# Editing a minibinder against Oceanobacillus CheW

Target, the chemotaxis protein CheW from Oceanobacillus: MTQEQLTPERLEKTIIFDLNGSEYGLPVNFVESIETSLPITRVPHEKNYIKGVINLRGKIIPVIDLRIRLEEEPEHNKEEDQIIITKIDETQVGLIIDNANDVLDIPVDLLENPPETIGTVKKEYIHSIAHLDNRLIVLLDIYKLLNLEEIKTKELDDQ

Starting design, an 89-residue minibinder: SERAERERRERRLRLNFKEELEYAKQENVALVLLRKGYTKEEAKEILKKVFPGEKLQEEVVNDVYEEDYSDVELTDEELDDYEEIIENN

Predicted complex (target, then binder):
């Protein structure tokens, strides 16, 4: 029934965005806004994926580069164009992406387990994949991406 | 010194992801305070106020006040904006 996870996530509305020519998705309910042209205050790099912070209307939010966070051997040198502001509980993180393209309603029955290998992307950050209109969309697990403990929202013991 | 920088780098590499994000936020605040002329001791007290319940404040202030951040660009407007955030806590 469930593959690696006991309780699959429910995905209703999904933000679709590009990273290095591939399409990815995050549930809209975790997304507060998508910002363009916000200056990032860079800090010294201890980890490549932490780029610095932004000031978003009086809140200091750390920013990570998703192209670096997801890849085993990241190679991206592009300028930062857009930042997805996420919030889970009280944790706010900005995610640098290439481009936010779309918002789709993805039926749960189109969700597939990720294959053993998806290019050079770290499988641990992938919740599922979806094939839709000749598009392959990689749905990210935001909790694993941000190293947060998974919040059990529902268990289907009965029914 | 190079030894101090290496030791800071080693400590920072041991931080988990959540701690790294917190360090980045506090690092920004400490840098703003340094550039606005606050003393190290004043900055430690201010960080405890701005980030209550976190454990990294003294470590971050020590690191920022000892390291060379001259290549980090902050405009006068950015410094004023960040200082206002700090003062409103």
């Amino acid at each position: 029934m469930t593959q690696e996870q006991l309780t699959p996530e429910r995905l209703e509305k999904t933000i679709i965005f590009d990273l290095n020519g591939s399409e990815y998705g995050l549930p809209v309910n975790f997304v507060e806004s998508i910002e363009t042209s916000l200056p990032i205050t860079r800090v010294p790099h201890e980890k490549n994926y932490i780029k610095g912070v932004i000031n978003l209307r009086g809140k200091i939010i750390p920013v990570i580069d998703l192209r670096i966070r997801l890849e085993e051997e990241p190679e991206h040198n592009k300028e930062e164009d857009q930042i997805i502001i996420t919030k889970i509980d009280e944790t706010q993180v900005g995610l640098i992406i290439d481009n936010a393209n779309d918002v789709l309603d993805i039926p749960v029955d189109l969700l597939e387990n990720p294959p053993e290998t998806i290019g050079t992307v770290k499988k641990e950050y992938i919740h599922s994949i979806a094939h839709l209109d000749n598009r392959l969309i990689v749905l990210l697990d935001i909790y694993k991406l941000l190293n947060l403990e998974e919040i059990k929202t529902k268990e289907l013991d009965d029914q | 010194s190079e030894r101090a920088e290496r030791e800071r780098r080693e400590r920072r590499l041991r931080l988990n992801f959540k701690e790294e994000l917190e360090y980045a936020k506090q690092e920004n605040v400490a840098l703003v305070l340094l550039r606005k002329g606050y003393t190290k001791e004043e900055a430690k007290e201010i960080l405890k106020k701005v980030f209550p319940g976190e454990k990294l404040q003294e470590e971050v202030v020590n690191d920022v006040y000892e390291e060379d951040y001259s290549d980090v660009e902050l405009t006068d407007e950015e410094l004023d904006d960040y200082e206002e955030i700090i003062e409103n806590n």

The site on CheW combined a loop running from T41 to I50, strand residues including V53, N55, I60, P62 and I64, and a patch around R69, L146 and N147. In the starting design, the binder's first helix lay against target E46 and K47, its second ran across the site, and its fifth reached target T41, N55 and I60.

All structures and changes in binding described here were computed, and none was measured. Each mutant was built on the running best and compared with it, and every edit refers to the binder.

## I85T

When I85T was modeled, the complex with the target was stabilized. In the binder's fifth helix, isoleucine had rested against target N55, G58 and I60. Threonine kept those contacts, added target K59 and formed a hydrogen bond to N55, which also gained one from the backbone of binder D81. Threonine is branched like isoleucine but carries a hydroxyl, which probably suited the neighboring amide. This mutant became the running best.

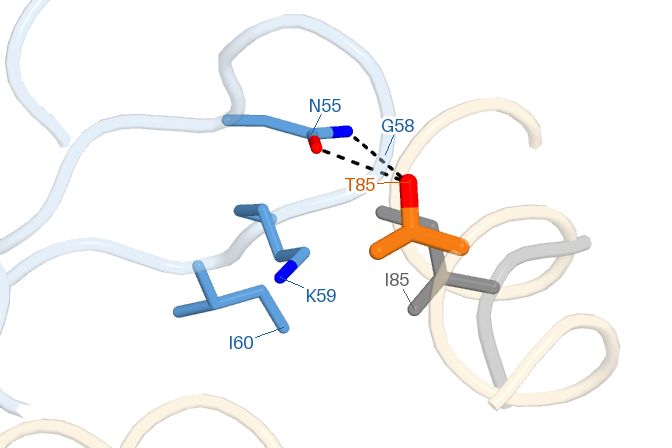
I85T beside target N55, G58, K59 and I60, with the old side chain in gray, the new one in orange and target residues in blue. Here and below, any dashes link polar atoms that lie close in one sampled model; some don't hold up in repeat predictions, and the text doesn't count them.

## R12L and T85Q

The model said R12L with T85Q greatly weakened the interface. In the first helix, R12 had been hydrogen bonded to target H45 and the backbone of P44, whereas leucine found no lasting partner. The longer glutamine at 85 lost the bond to target N55 and touched only G58. Either loss could have been responsible, and neither edit was kept.

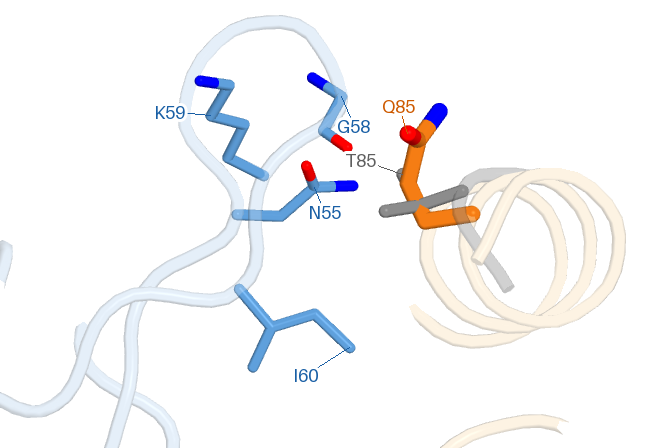
T85Q with target N55, G58, K59 and I60.

## L74Q

As for L74Q, the binder was predicted to bind far worse. This loop leucine had leaned on target T41, and with glutamine the model could not place the binder reliably. A nonpolar side chain may have helped to organize the loop, although that small contact alone hardly explained so large a drop. L74 stayed.

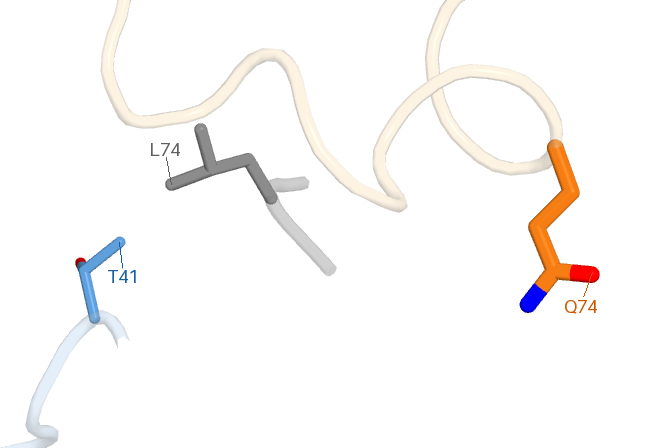
L74Q near target T41, overlaid on the earlier design's pose.

## K18R and T85V

When K18R and T85V were modeled together, the complex was destabilized. In the second helix, K18 had made no persistent contact, and arginine only grazed target T91. Valine at 85 still met target G58 and I60, but the hydrogen bonds to N55 from both this side chain and the binder's D81 backbone disappeared.

Valine is nearly threonine's shape with a methyl in place of the hydroxyl, so the result fit the idea that the hydroxyl mattered. An effect of K18R could not be excluded, and both edits were dropped.

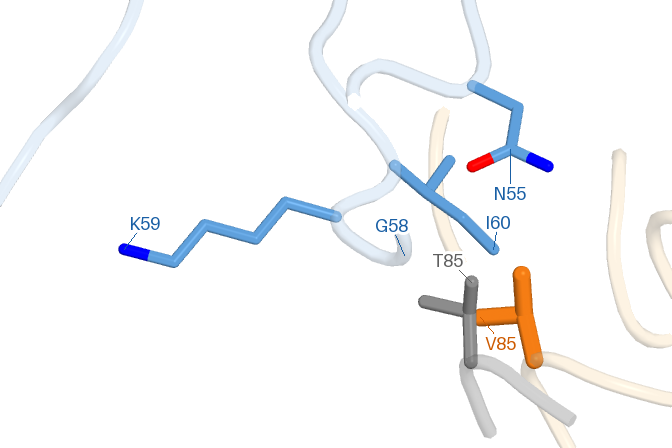
T85V with target N55, G58, K59 and I60.

## I86Y

The model said I86Y weakened the interface severely. I86, in the fifth helix, had only brushed target I60, yet the tyrosine mutant had no dependable binding pose. The bulky ring may have fitted poorly at the end of this helix, but the contacts did not establish a cause. The edit was discarded.

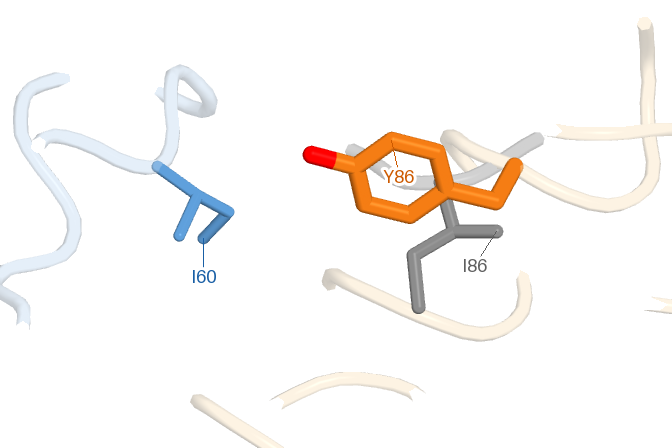
I86Y next to target I60.

## I86L

As for I86L, predicted binding ended up much worse. Leucine brushed target I60 just as isoleucine had, but nearby, binder D81 lost its backbone hydrogen bond to target N55 and binder T85 lost contact with target K59. Since both a larger residue and an isomer fared badly, isoleucine's particular shape may have helped seat this helix. I86 was retained.

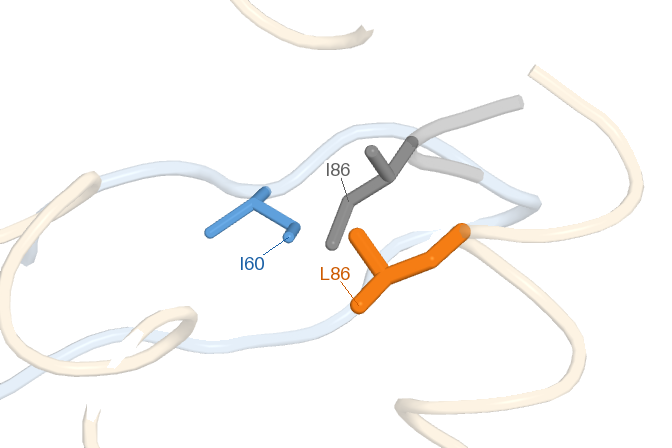
I86L next to target I60.

## E27Q

When E27Q was modeled, the complex became more stable. The glutamate, in the second helix, had made only glancing contact with target V43, P44 and H45. Glutamine settled against V43 and formed a hydrogen bond to the backbone of P44, while binder E20 gained one to target Y49.

An amide can donate a hydrogen bond to a backbone carbonyl, which a charged carboxylate cannot, and that plausibly explained the gain. E27Q joined I85T in the running best.

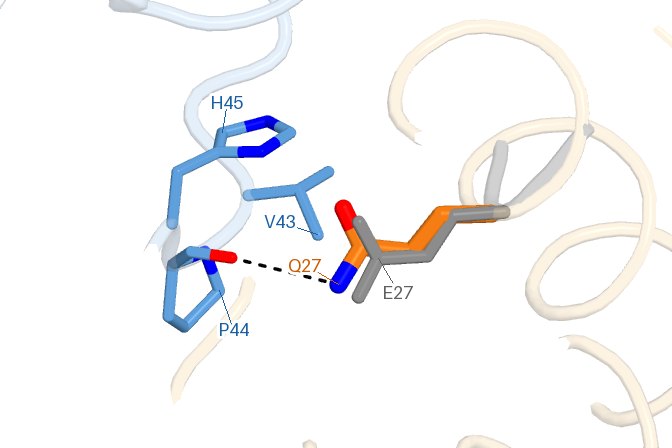
E27Q with target V43, P44 and H45.

## F17R

The model said F17R sharply weakened the interface. At the start of the second helix, the phenylalanine had nestled among target Y49, I64, R69, L146 and N147. With arginine, no trustworthy pose emerged. The edit removed an aromatic ring from a largely hydrophobic pocket and would have brought a positive charge near target R69, both likely penalties. F17 stayed.

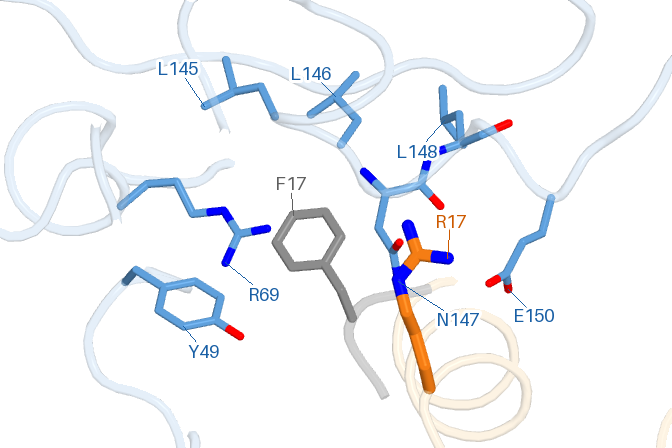
F17R overlaid on the earlier design's pose, with target Y49, R69, L145, L146, N147, L148 and E150.

## L31I

As for L31I, the binder was expected to bind far worse. L31, farther along the second helix, had had only a faint contact with target V43, and the isoleucine mutant could not be positioned with confidence. Branching close to the backbone may have disturbed the helix or its packing, but the contacts gave no clear explanation. Leucine was kept.

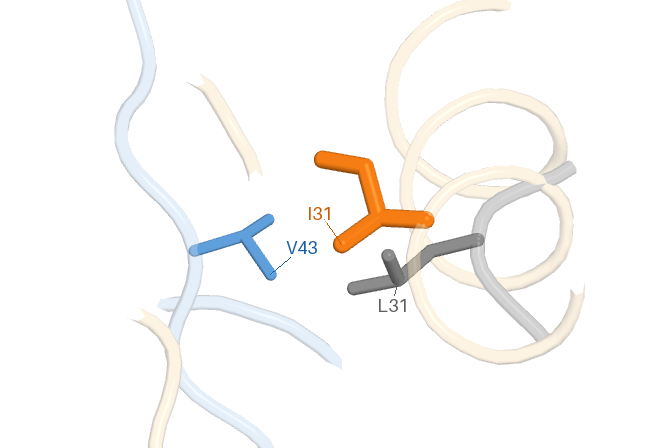
L31I near target V43.

## E20D and E22R

When E20D and E22R were modeled together, the complex was stabilized. Both sat in the second helix. E20 had formed a salt bridge with target K47, a hydrogen bond with Y49 and a contact with I50. The shorter aspartate preserved these, added a hydrogen bond to target H45 and packed against H45 and Y49. Position 22 had no stable target contact before or after.

Elsewhere, the backbones of binder L13 and L15 gained hydrogen bonds to target K47, and binder L21 reached target V93. Binder Q27 and V72 lost contact with target V43, as did binder L74 with target T41. A shorter acid may have let the target loop sit closer, but neither edit was tried alone, so the credit belonged to the pair. Both entered the running best.

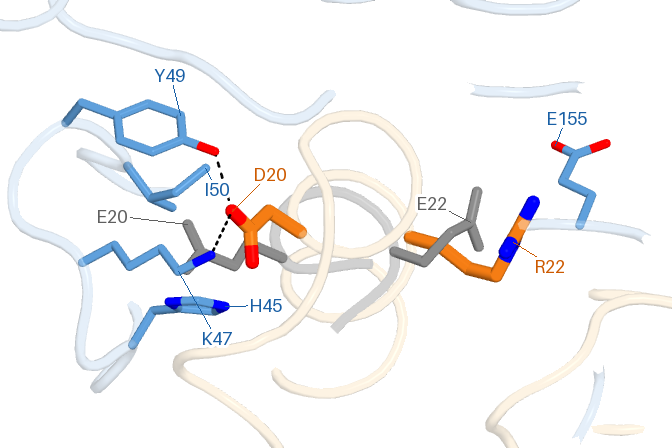
E20D and E22R with target H45, K47, Y49, I50 and E155.

## Q27L

The model said Q27L left the interface much weaker. By this point Q27 was resting against target P44, and replacing it with leucine left the pose uncertain. Since glutamine outperformed both a charged and a hydrophobic residue here, a neutral polar group seemed to suit this edge of the target loop. Q27 remained.

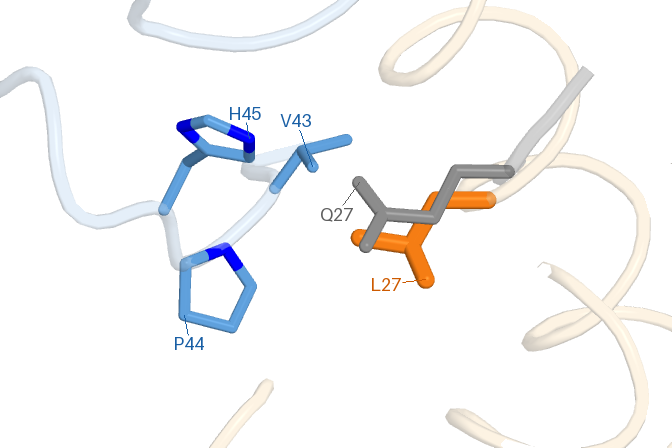
Q27L with target V43, P44 and H45.

## K25Q

As for K25Q, the binder ended up with worse predicted binding. In the second helix, glutamine kept lysine's contact with target P62 and added a hydrogen bond to the backbone of target I60. Binder Q27, L74 and T85 also regained contacts with target V43, T41 and K59, respectively.

However, binder D20 lost its hydrogen bond to target H45 and its packing against Y49, and binder L21 parted from target V93. Those losses may have outweighed the gains, so a new hydrogen bond was no guarantee of improvement. K25 was kept.

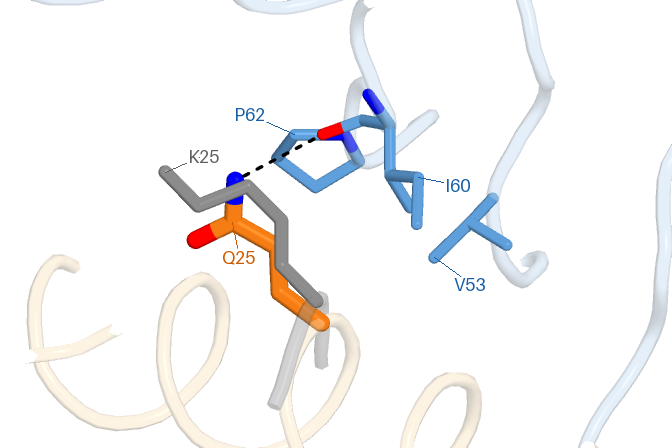
K25Q with target V53, I60 and P62.

## N16E and L21W

When N16E and L21W were modeled together, the complex was strongly destabilized. N16, in the loop before the second helix, had skimmed target N147, while glutamate held no contact. Tryptophan at 21 kept leucine's contacts with target P62 and V93, reached T91 and formed a hydrogen bond to the backbone of L146.

The binder shifted, though, and its R9 and R12 came away from target E46, breaking the R12 salt bridge. The large ring may have forced that move, but its effect was not separated from that of N16E. Neither edit was carried forward.

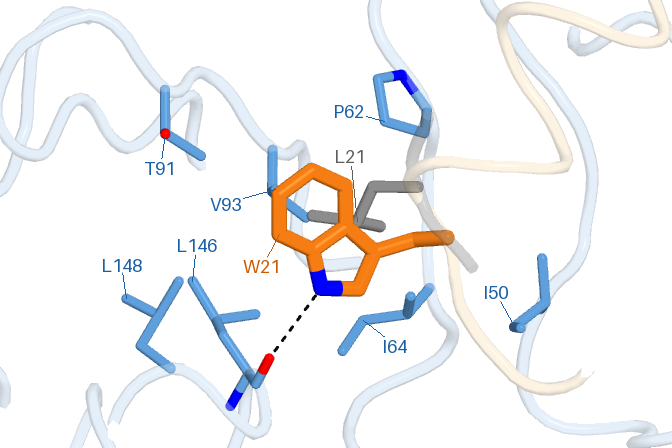
L21W with target I50, P62, I64, T91, V93, L146 and L148.

## D20S

The model said D20S weakened the interface drastically. Aspartate had tied together target H45, K47, Y49 and I50, and the serine mutant gave no reliable pose. Serine can form hydrogen bonds, but it has less reach and no charge to pair with K47. That both glutamate and aspartate had worked here suggested a need for an acid. D20 stayed.

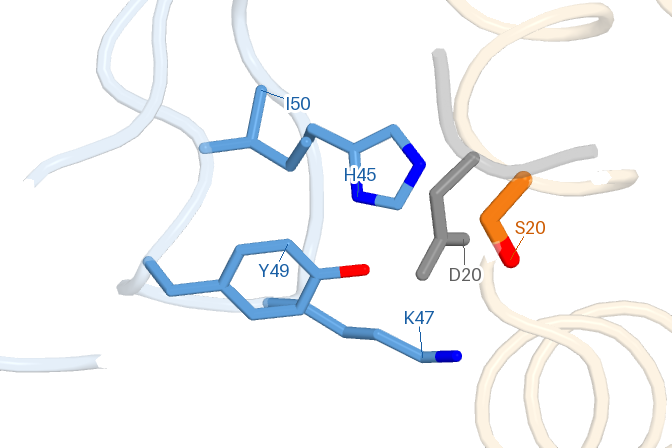
D20S overlaid on the earlier design's pose, with target H45, K47, Y49 and I50.

## L15N and F17P

As for L15N with F17P, the prediction was far worse binding. The backbone of loop residue L15 had been hydrogen bonded to target K47, and F17 had filled the pocket by target Y49 and L146. The mutant could not be placed with any certainty. Proline removed the aromatic ring and restricted the backbone, which could have been enough given the F17R result, though L15N may also have contributed. Both were dropped.

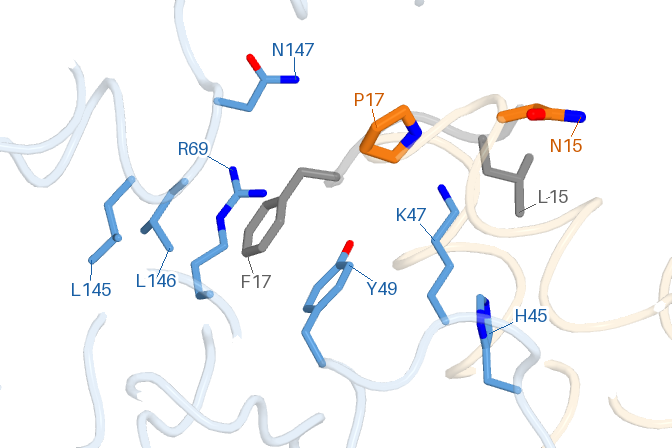
F17P and L15N overlaid on the earlier design's pose, with target H45, K47, Y49, R69, L145, L146 and N147.

## Y65F

When Y65F was modeled, the complex was greatly destabilized. Neither residue at this position in the fourth helix made sustained contact with CheW, and the only loss was between binder T85 and target G58. The hydroxyl may have supported the binder's own fold, but the interface contacts did not account for the size of the effect. Y65 was retained.

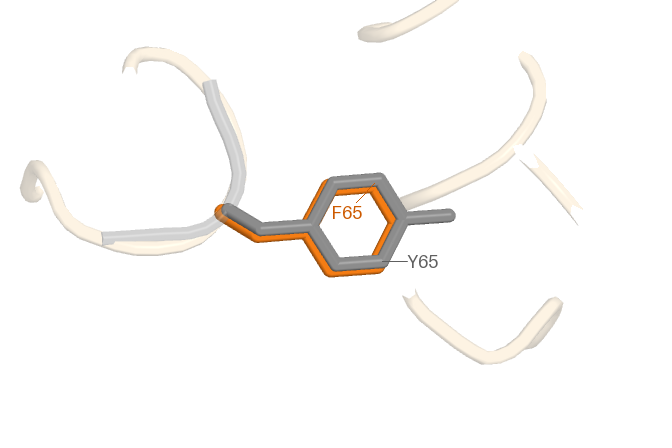
Y65F, with no target residue close enough to be drawn.

## What CheW wants from a binder

The best design carried E20D, E22R, E27Q and I85T. It was predicted to bind far better than the starting design, and its interface was modeled with confidence.

Final design: SERAERERRERRLRLNFKEDLRYAKQQNVALVLLRKGYTKEEAKEILKKVFPGEKLQEEVVNDVYEEDYSDVELTDEELDDYEETIENN

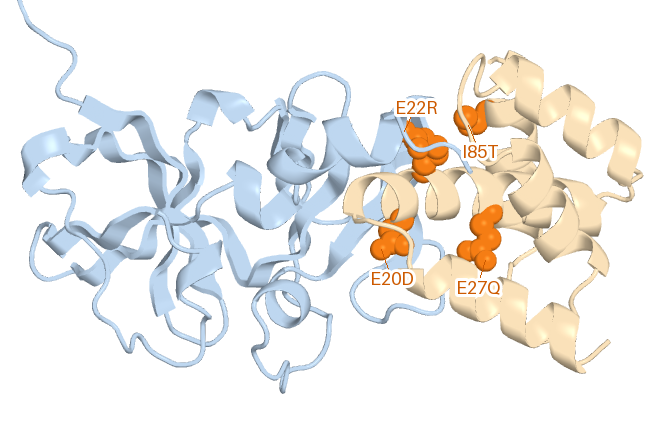
The whole final complex, with the target in pale blue, the binder in pale orange and side chains that differ from the start as orange spheres.

The predictions favored an aromatic ring at binder position 17, in the pocket lined by target Y49, I64 and L146, and an acid at 20 facing target H45, K47 and Y49. Aspartate did best there, though it arrived together with E22R. They also favored a neutral amide at 27 beside target P44 and a small hydroxyl side chain at 85 for target N55.

Around these, binder R12 paired with target E46, L21 and K25 lay against target P62, and Y82 spanned target T41 to I60, although Y82 was never varied.

The predictions argued against a positive charge at 17, losing the acid at 20, leucine at 27 and glutamine at 25, and more tentatively against a bulky ring at 21. They also favored leaving binder L31, Y65, L74 and I86 alone, since even conservative edits at positions with little or no target contact could carry a large predicted cost.